Student: What is the target?

Tutor: A peptidase C39 domain-containing protein from Arthrobacter sp. SW1, possibly just one domain of it.

Student: These are the starting sequences.

Target: MTGGPAQGLYPYRGLIGPQWASLGYPSEAVARHWENRSCGVLSLHIAYRLLLDHQAKPASLTEELLAAGAYSERNGWLHAGLAAHARKSGLKAELMVIDGPEEFVRLLRGPGLCIASVGRSFDEPGTRGHLVLASGITEGEHVTVHDPNGSDPSSGYRHIPLDAFWEHFSKRVIYLSA

Minibinder: GDDEDDEDDEGLSEEEKERRRRARLMPNLNYMAAKYAAEGDTRKARLVEGLIRFLRKNPLKARATADAFARVLAQ

Where do they meet?

Tutor: The binder's first and third helices lie against a helical patch of the target around Trp34, Glu63, Leu66 and Ala67, while its acidic N-terminal loop reaches Trp77 and His79. All structures and effects on binding here are computed, not measured.

Student: What does R24Q do? In the binder's first helix, Arg24 hydrogen-bonds to the target's Gly69 backbone and packs against Ser72 and Leu78.

Tutor: It is predicted to bind far worse, with no reliable placement. Shorter, uncharged glutamine may not reach those partners.

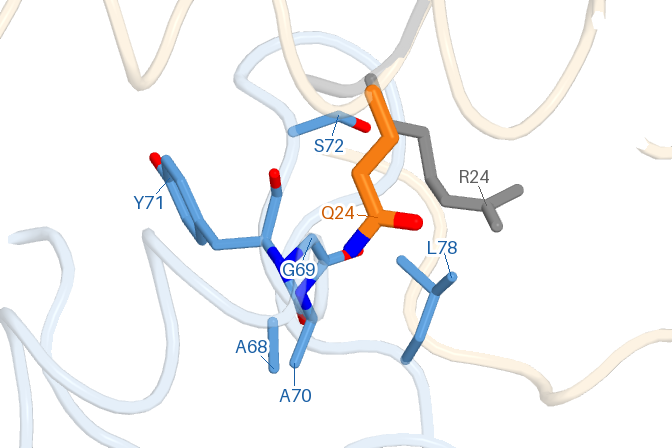
R24Q near target Gly69, Ser72 and Leu78, with the old side chain gray, the new one orange and target residues blue. Only one of the repeated predictions is pictured each time, with dashes for its possible hydrogen bonds; the description keeps to bonds found in a majority of the models.

Student: And L25P? Leu25 only grazes the target's Leu66, Ala67 and Gly69.

Tutor: The modelled interface deteriorates sharply, leaving the pose uncertain. Proline lacks a backbone NH and probably distorts the helix.

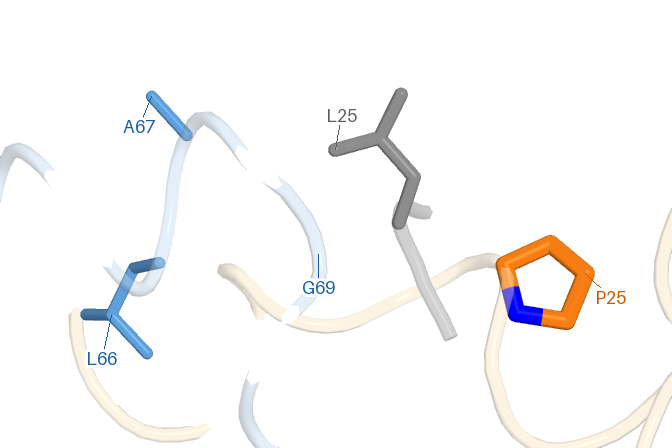
L25P beside target Leu66, Ala67 and Gly69.

Student: What about E4K+D5N+Y31K+F69W? On the target, Glu4 contacts His79 and Ser117, Asp5 brushes the Trp77 region, Tyr31 meets Trp34 and Leu66, and Phe69 rests on Ala67.

Tutor: This is predicted to be very damaging, and no dependable pose emerges. The charge reversal or the lost ring could matter, but their effects are inseparable.

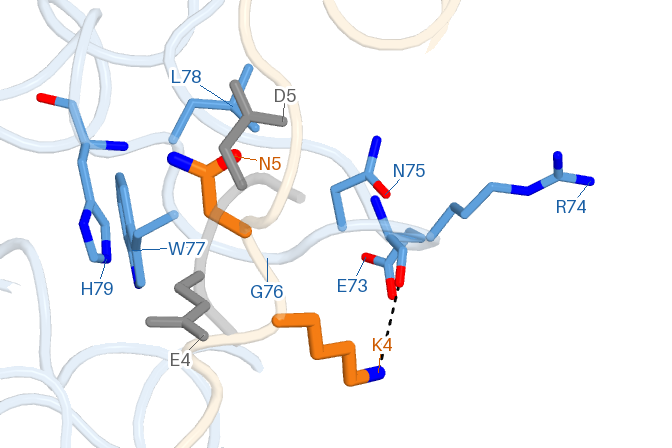
E4K and D5N near target Trp77, Leu78 and His79.

Student: D2E lengthens a loop residue that leans on the target's Arg37.

Tutor: It is predicted to be tolerated, with essentially no change. Glu2 touches target Cys39 instead, apparently an even trade. We keep the starting design.

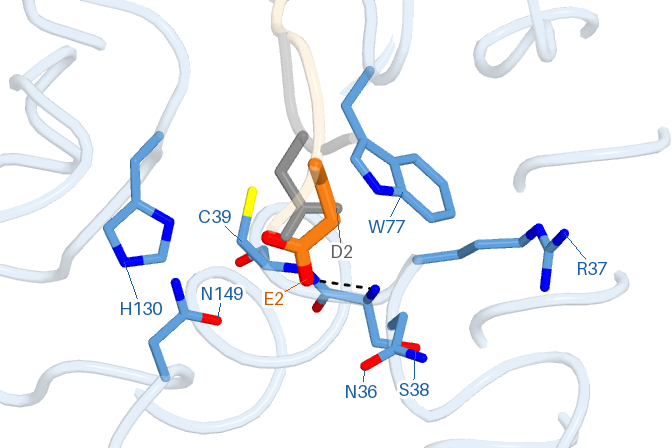
D2E near target Arg37 and Cys39.

Student: And D3Y? Asp3 packs against the target's Asn75 and pairs backbones with Trp77.

Tutor: The mutant is predicted to bind better and becomes the working design. The backbone bond stays and the Asn75 contact goes. Binder Leu25 replaces Leu73 against target Ala67, but that also happens with D2E, so the contacts don't explain the gain.

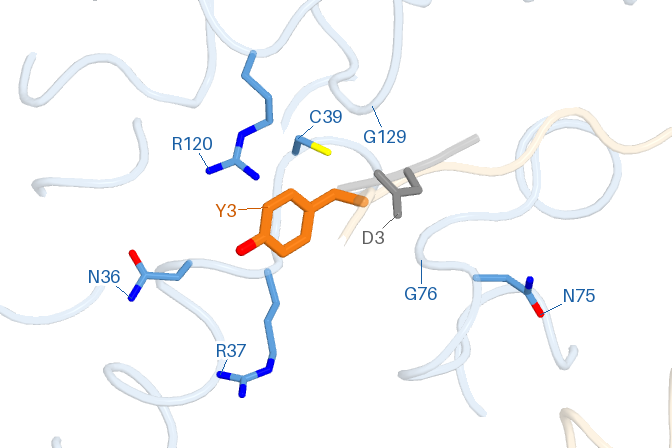
D3Y near target Asn75 and Gly76.

Student: Next is Y3D+N28V+Y31L+F69L. Tyr3 pairs with the target's Trp77, Asn28 bonds to the Leu66 and Tyr71 backbones, Tyr31 bonds to Trp34, and Phe69 touches Ala67.

Tutor: The modelled interaction gets much weaker, without a trustworthy pose. Valine and leucine cannot make those side-chain hydrogen bonds, though no single mutation can be blamed.

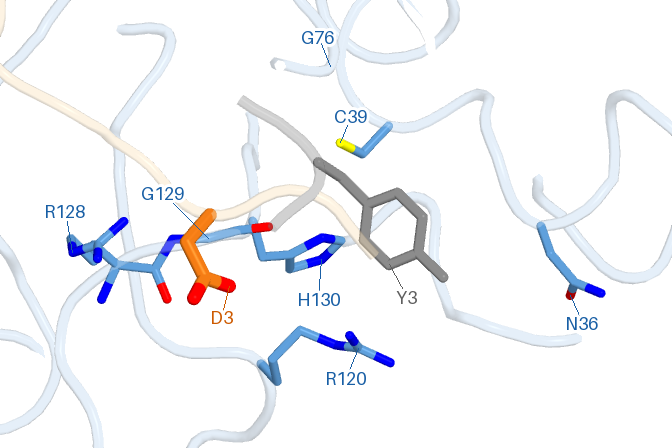
Y3D near target Gly76 and Gly129.

Student: How does Y3W+Y31I+M32V+K35N fare? Besides the Tyr3 and Tyr31 contacts, Met32 lies on the target's Glu63 and Leu66, and Lys35 touches Pro26 and forms a salt bridge with Glu63.

Tutor: It is predicted to bind far more weakly, and its position is unresolved. Losing the salt bridge and adding β-branched residues to a helix may both contribute.

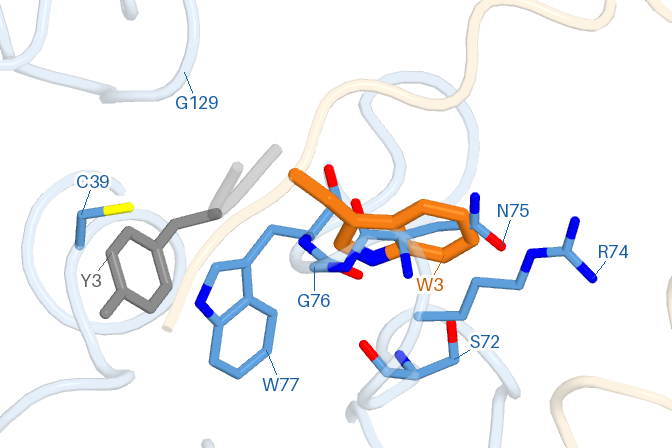
Y3W near target Asn75 and Trp77.

Student: Y31F alone removes just the hydroxyl from the tyrosine that bonds to the target's Trp34 and packs on Leu66.

Tutor: The modelled interface deteriorates greatly, with no convincing arrangement. In this working design, the hydrogen bond may help hold the helix in place.

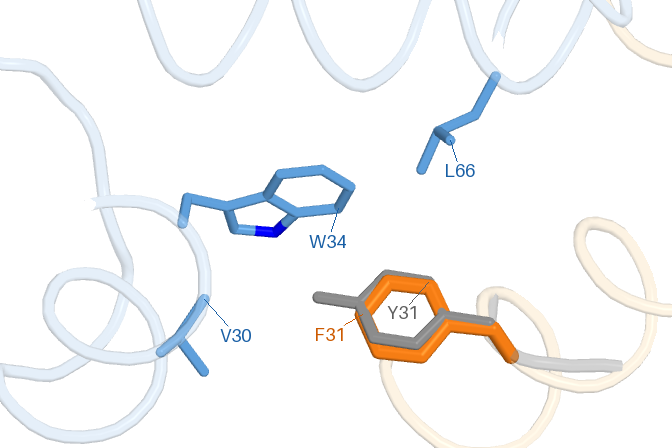
Y31F beside target Val30, Trp34 and Leu66.

Student: And E39D, where the first helix touches the target's Pro26?

Tutor: It is predicted to bind worse. Asp39 hardly reaches Pro26, probably because it is shorter, and small packing gains elsewhere don't compensate.

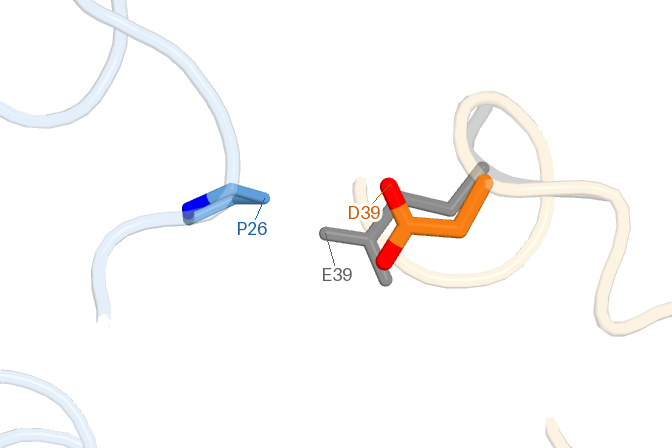
E39D beside target Pro26.

Student: What about L25P in this working design, where Leu25 packs against the target's Ala67?

Tutor: Again it is predicted to be highly damaging, with no settled pose, consistent with a disrupted helix.

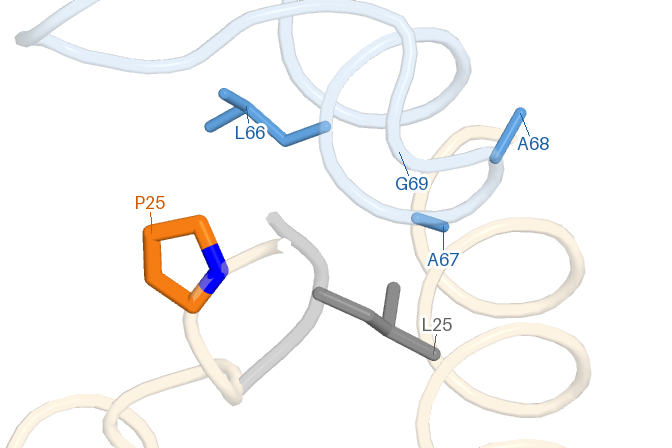
L25P near target Leu66 and Ala67.

Student: A66N changes a third-helix alanine that just brushes the target's Ala67.

Tutor: The modelled interaction gets far weaker, and the placement is doubtful. So faint a contact explains little; perhaps asparagine crowds the site or unsettles the helix.

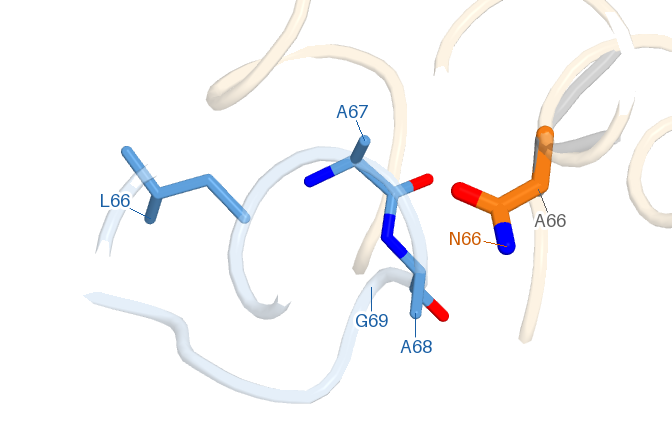
A66N near target Ala67.

Student: Then L25Y, replacing the leucine against the target's Ala67?

Tutor: It is predicted to bind more weakly. The new tyrosine keeps that packing and adds a hydrogen bond to the Ala67 backbone, so the contacts don't account for the loss.

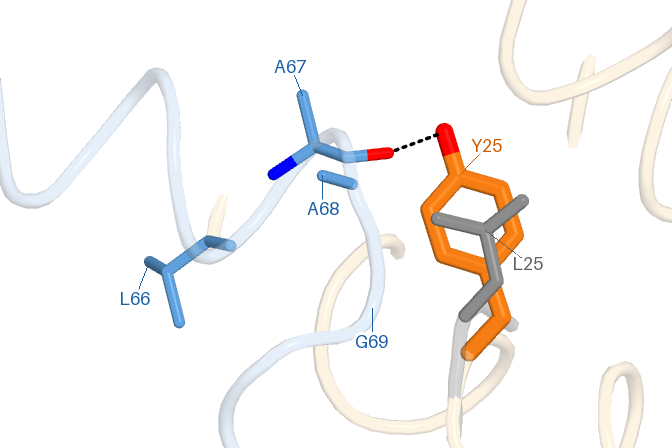
L25Y beside target Ala67 and Gly69.

Student: E4D shortens the loop glutamate that packs against and hydrogen-bonds to the target's His79.

Tutor: The modelled interface improves, and we carry it forward. Asp4 gives up the hydrogen bond but stays against His79 and forms a salt bridge with target Arg172. The shorter side chain seems to position its charge better.

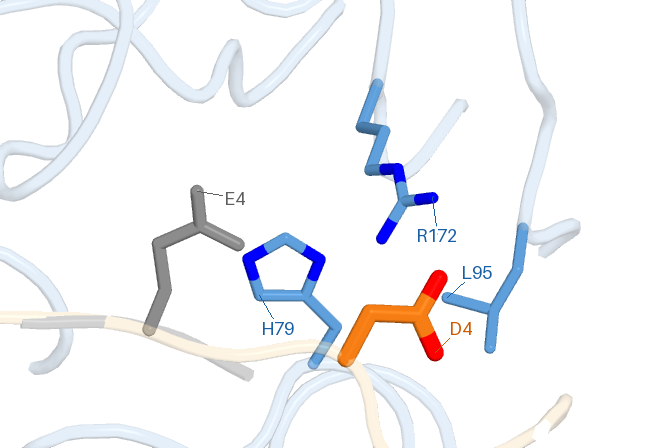
E4D near target His79 and Arg172.

Student: What about R24Y+L25Y+E39D+F69M? On the target, Arg24 contacts Gly69 and Leu78, Leu25 skims Ala67 and its neighbours, Glu39 touches Pro26, and Phe69 touches Ala67.

Tutor: The mutant is predicted to bind worse. The binder shifts, bringing Tyr24 against target His79, Val97 and Arg172, while Asp39 and Met69 have no stable partners and the N-terminal loop loses packing. Those losses probably outweigh the gains.

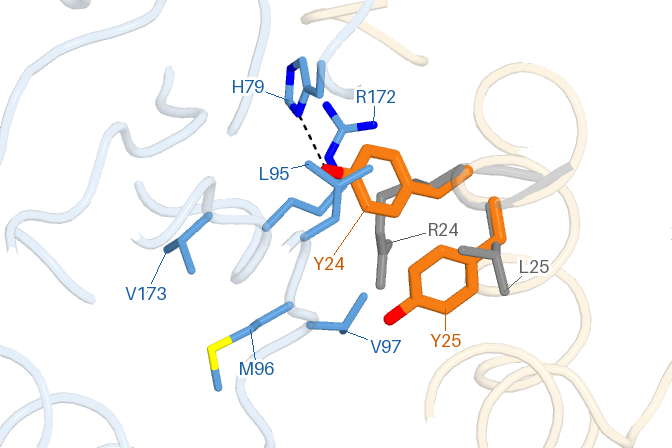
R24Y and L25Y near target His79, Val97 and Arg172.

Student: And A23S? Ala23, in the first helix, has no lasting contact with the target.

Tutor: It is predicted to bind far more tightly and becomes the working design. The pose shifts: Ser23 pairs backbones with target Glu73 and packs on Arg74, while binder Met26 and Pro27 meet target Glu73 and Tyr71. Arg24 loses its Gly69 hydrogen bond, and the N-terminal loop sheds some contacts. Alanine could make the same backbone bond, so serine probably acts by favoring the new arrangement.

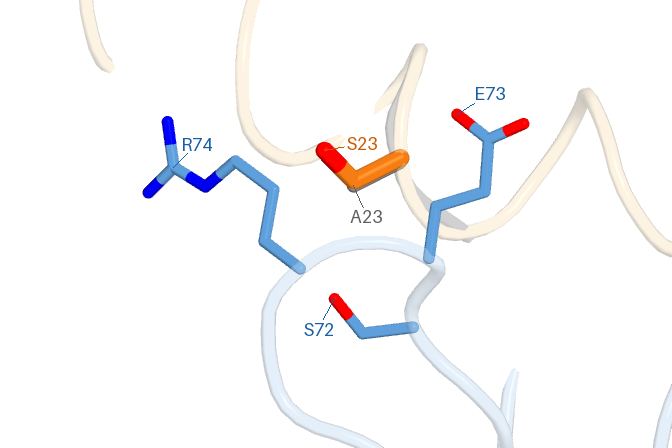
A23S beside target Ser72, Glu73 and Arg74.

Student: How about D5E+D6P+N28H+Y31F? Asp5 touches the target's Leu78, Asp6 has no steady partner, Asn28 touches Leu66, and Tyr31 sits among Pro26, Val30, Trp34, Thr62, Glu63 and Leu66.

Tutor: The combination is predicted to be advantageous, and we keep it. His28 adds target Ala67, Phe31 adds Ala59, and Glu5 and Pro6 make no consistent contact. Credit can't be divided. By this stage Tyr31 no longer hydrogen-bonds to Trp34, which may explain why phenylalanine is now accommodated.

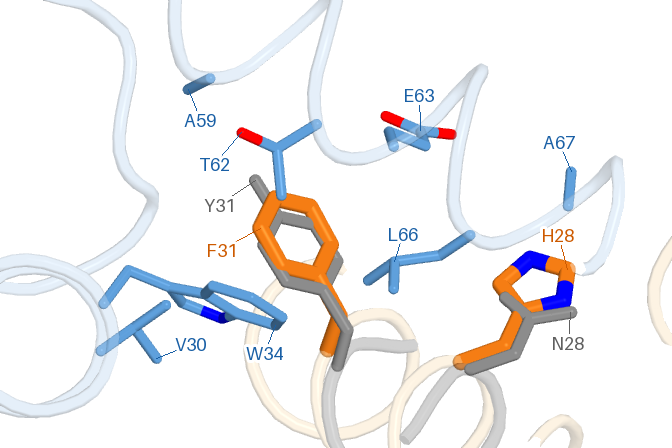
Y31F and N28H near target Trp34, Ala59, Leu66 and Ala67.

Student: Which design is best overall?

Tutor: That one, carrying D3Y+E4D+D5E+D6P+A23S+N28H+Y31F. It is predicted to bind far better than the start, with a confidently modelled interface.

Final sequence: GDYDEPEDDEGLSEEEKERRRRSRLMPHLNFMAAKYAAEGDTRKARLVEGLIRFLRKNPLKARATADAFARVLAQ

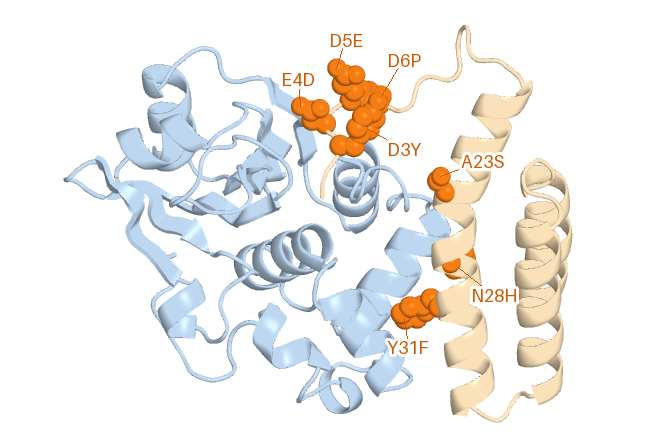
The final complex, with the target pale blue, the binder pale orange and side chains that differ from the start as orange spheres.

Student: So what does this target want from a binder?

Tutor: The predictions favor a loop and a helix working together. In the binder's loop, they favor Asp2 bonding to target His79 and Ser117, Tyr3 pairing backbones with Trp77 and His79, and a short acid at position 4 facing Arg128 and Arg172.

Along the first helix, they favor Ser23, Arg24, Met26 and Pro27 against the target's Gly69 to Arg74 loop, and His28 against Leu66 and Ala67. Position 31 suits an aromatic ring near target Trp34: tyrosine in the early pose, with phenylalanine fitting the final one. Lys35 supplies a positive charge for target Glu63.

They disfavor proline or tyrosine at binder position 25, glutamine at 24, aspartate at 39 and asparagine at 66, each judged in an earlier pose.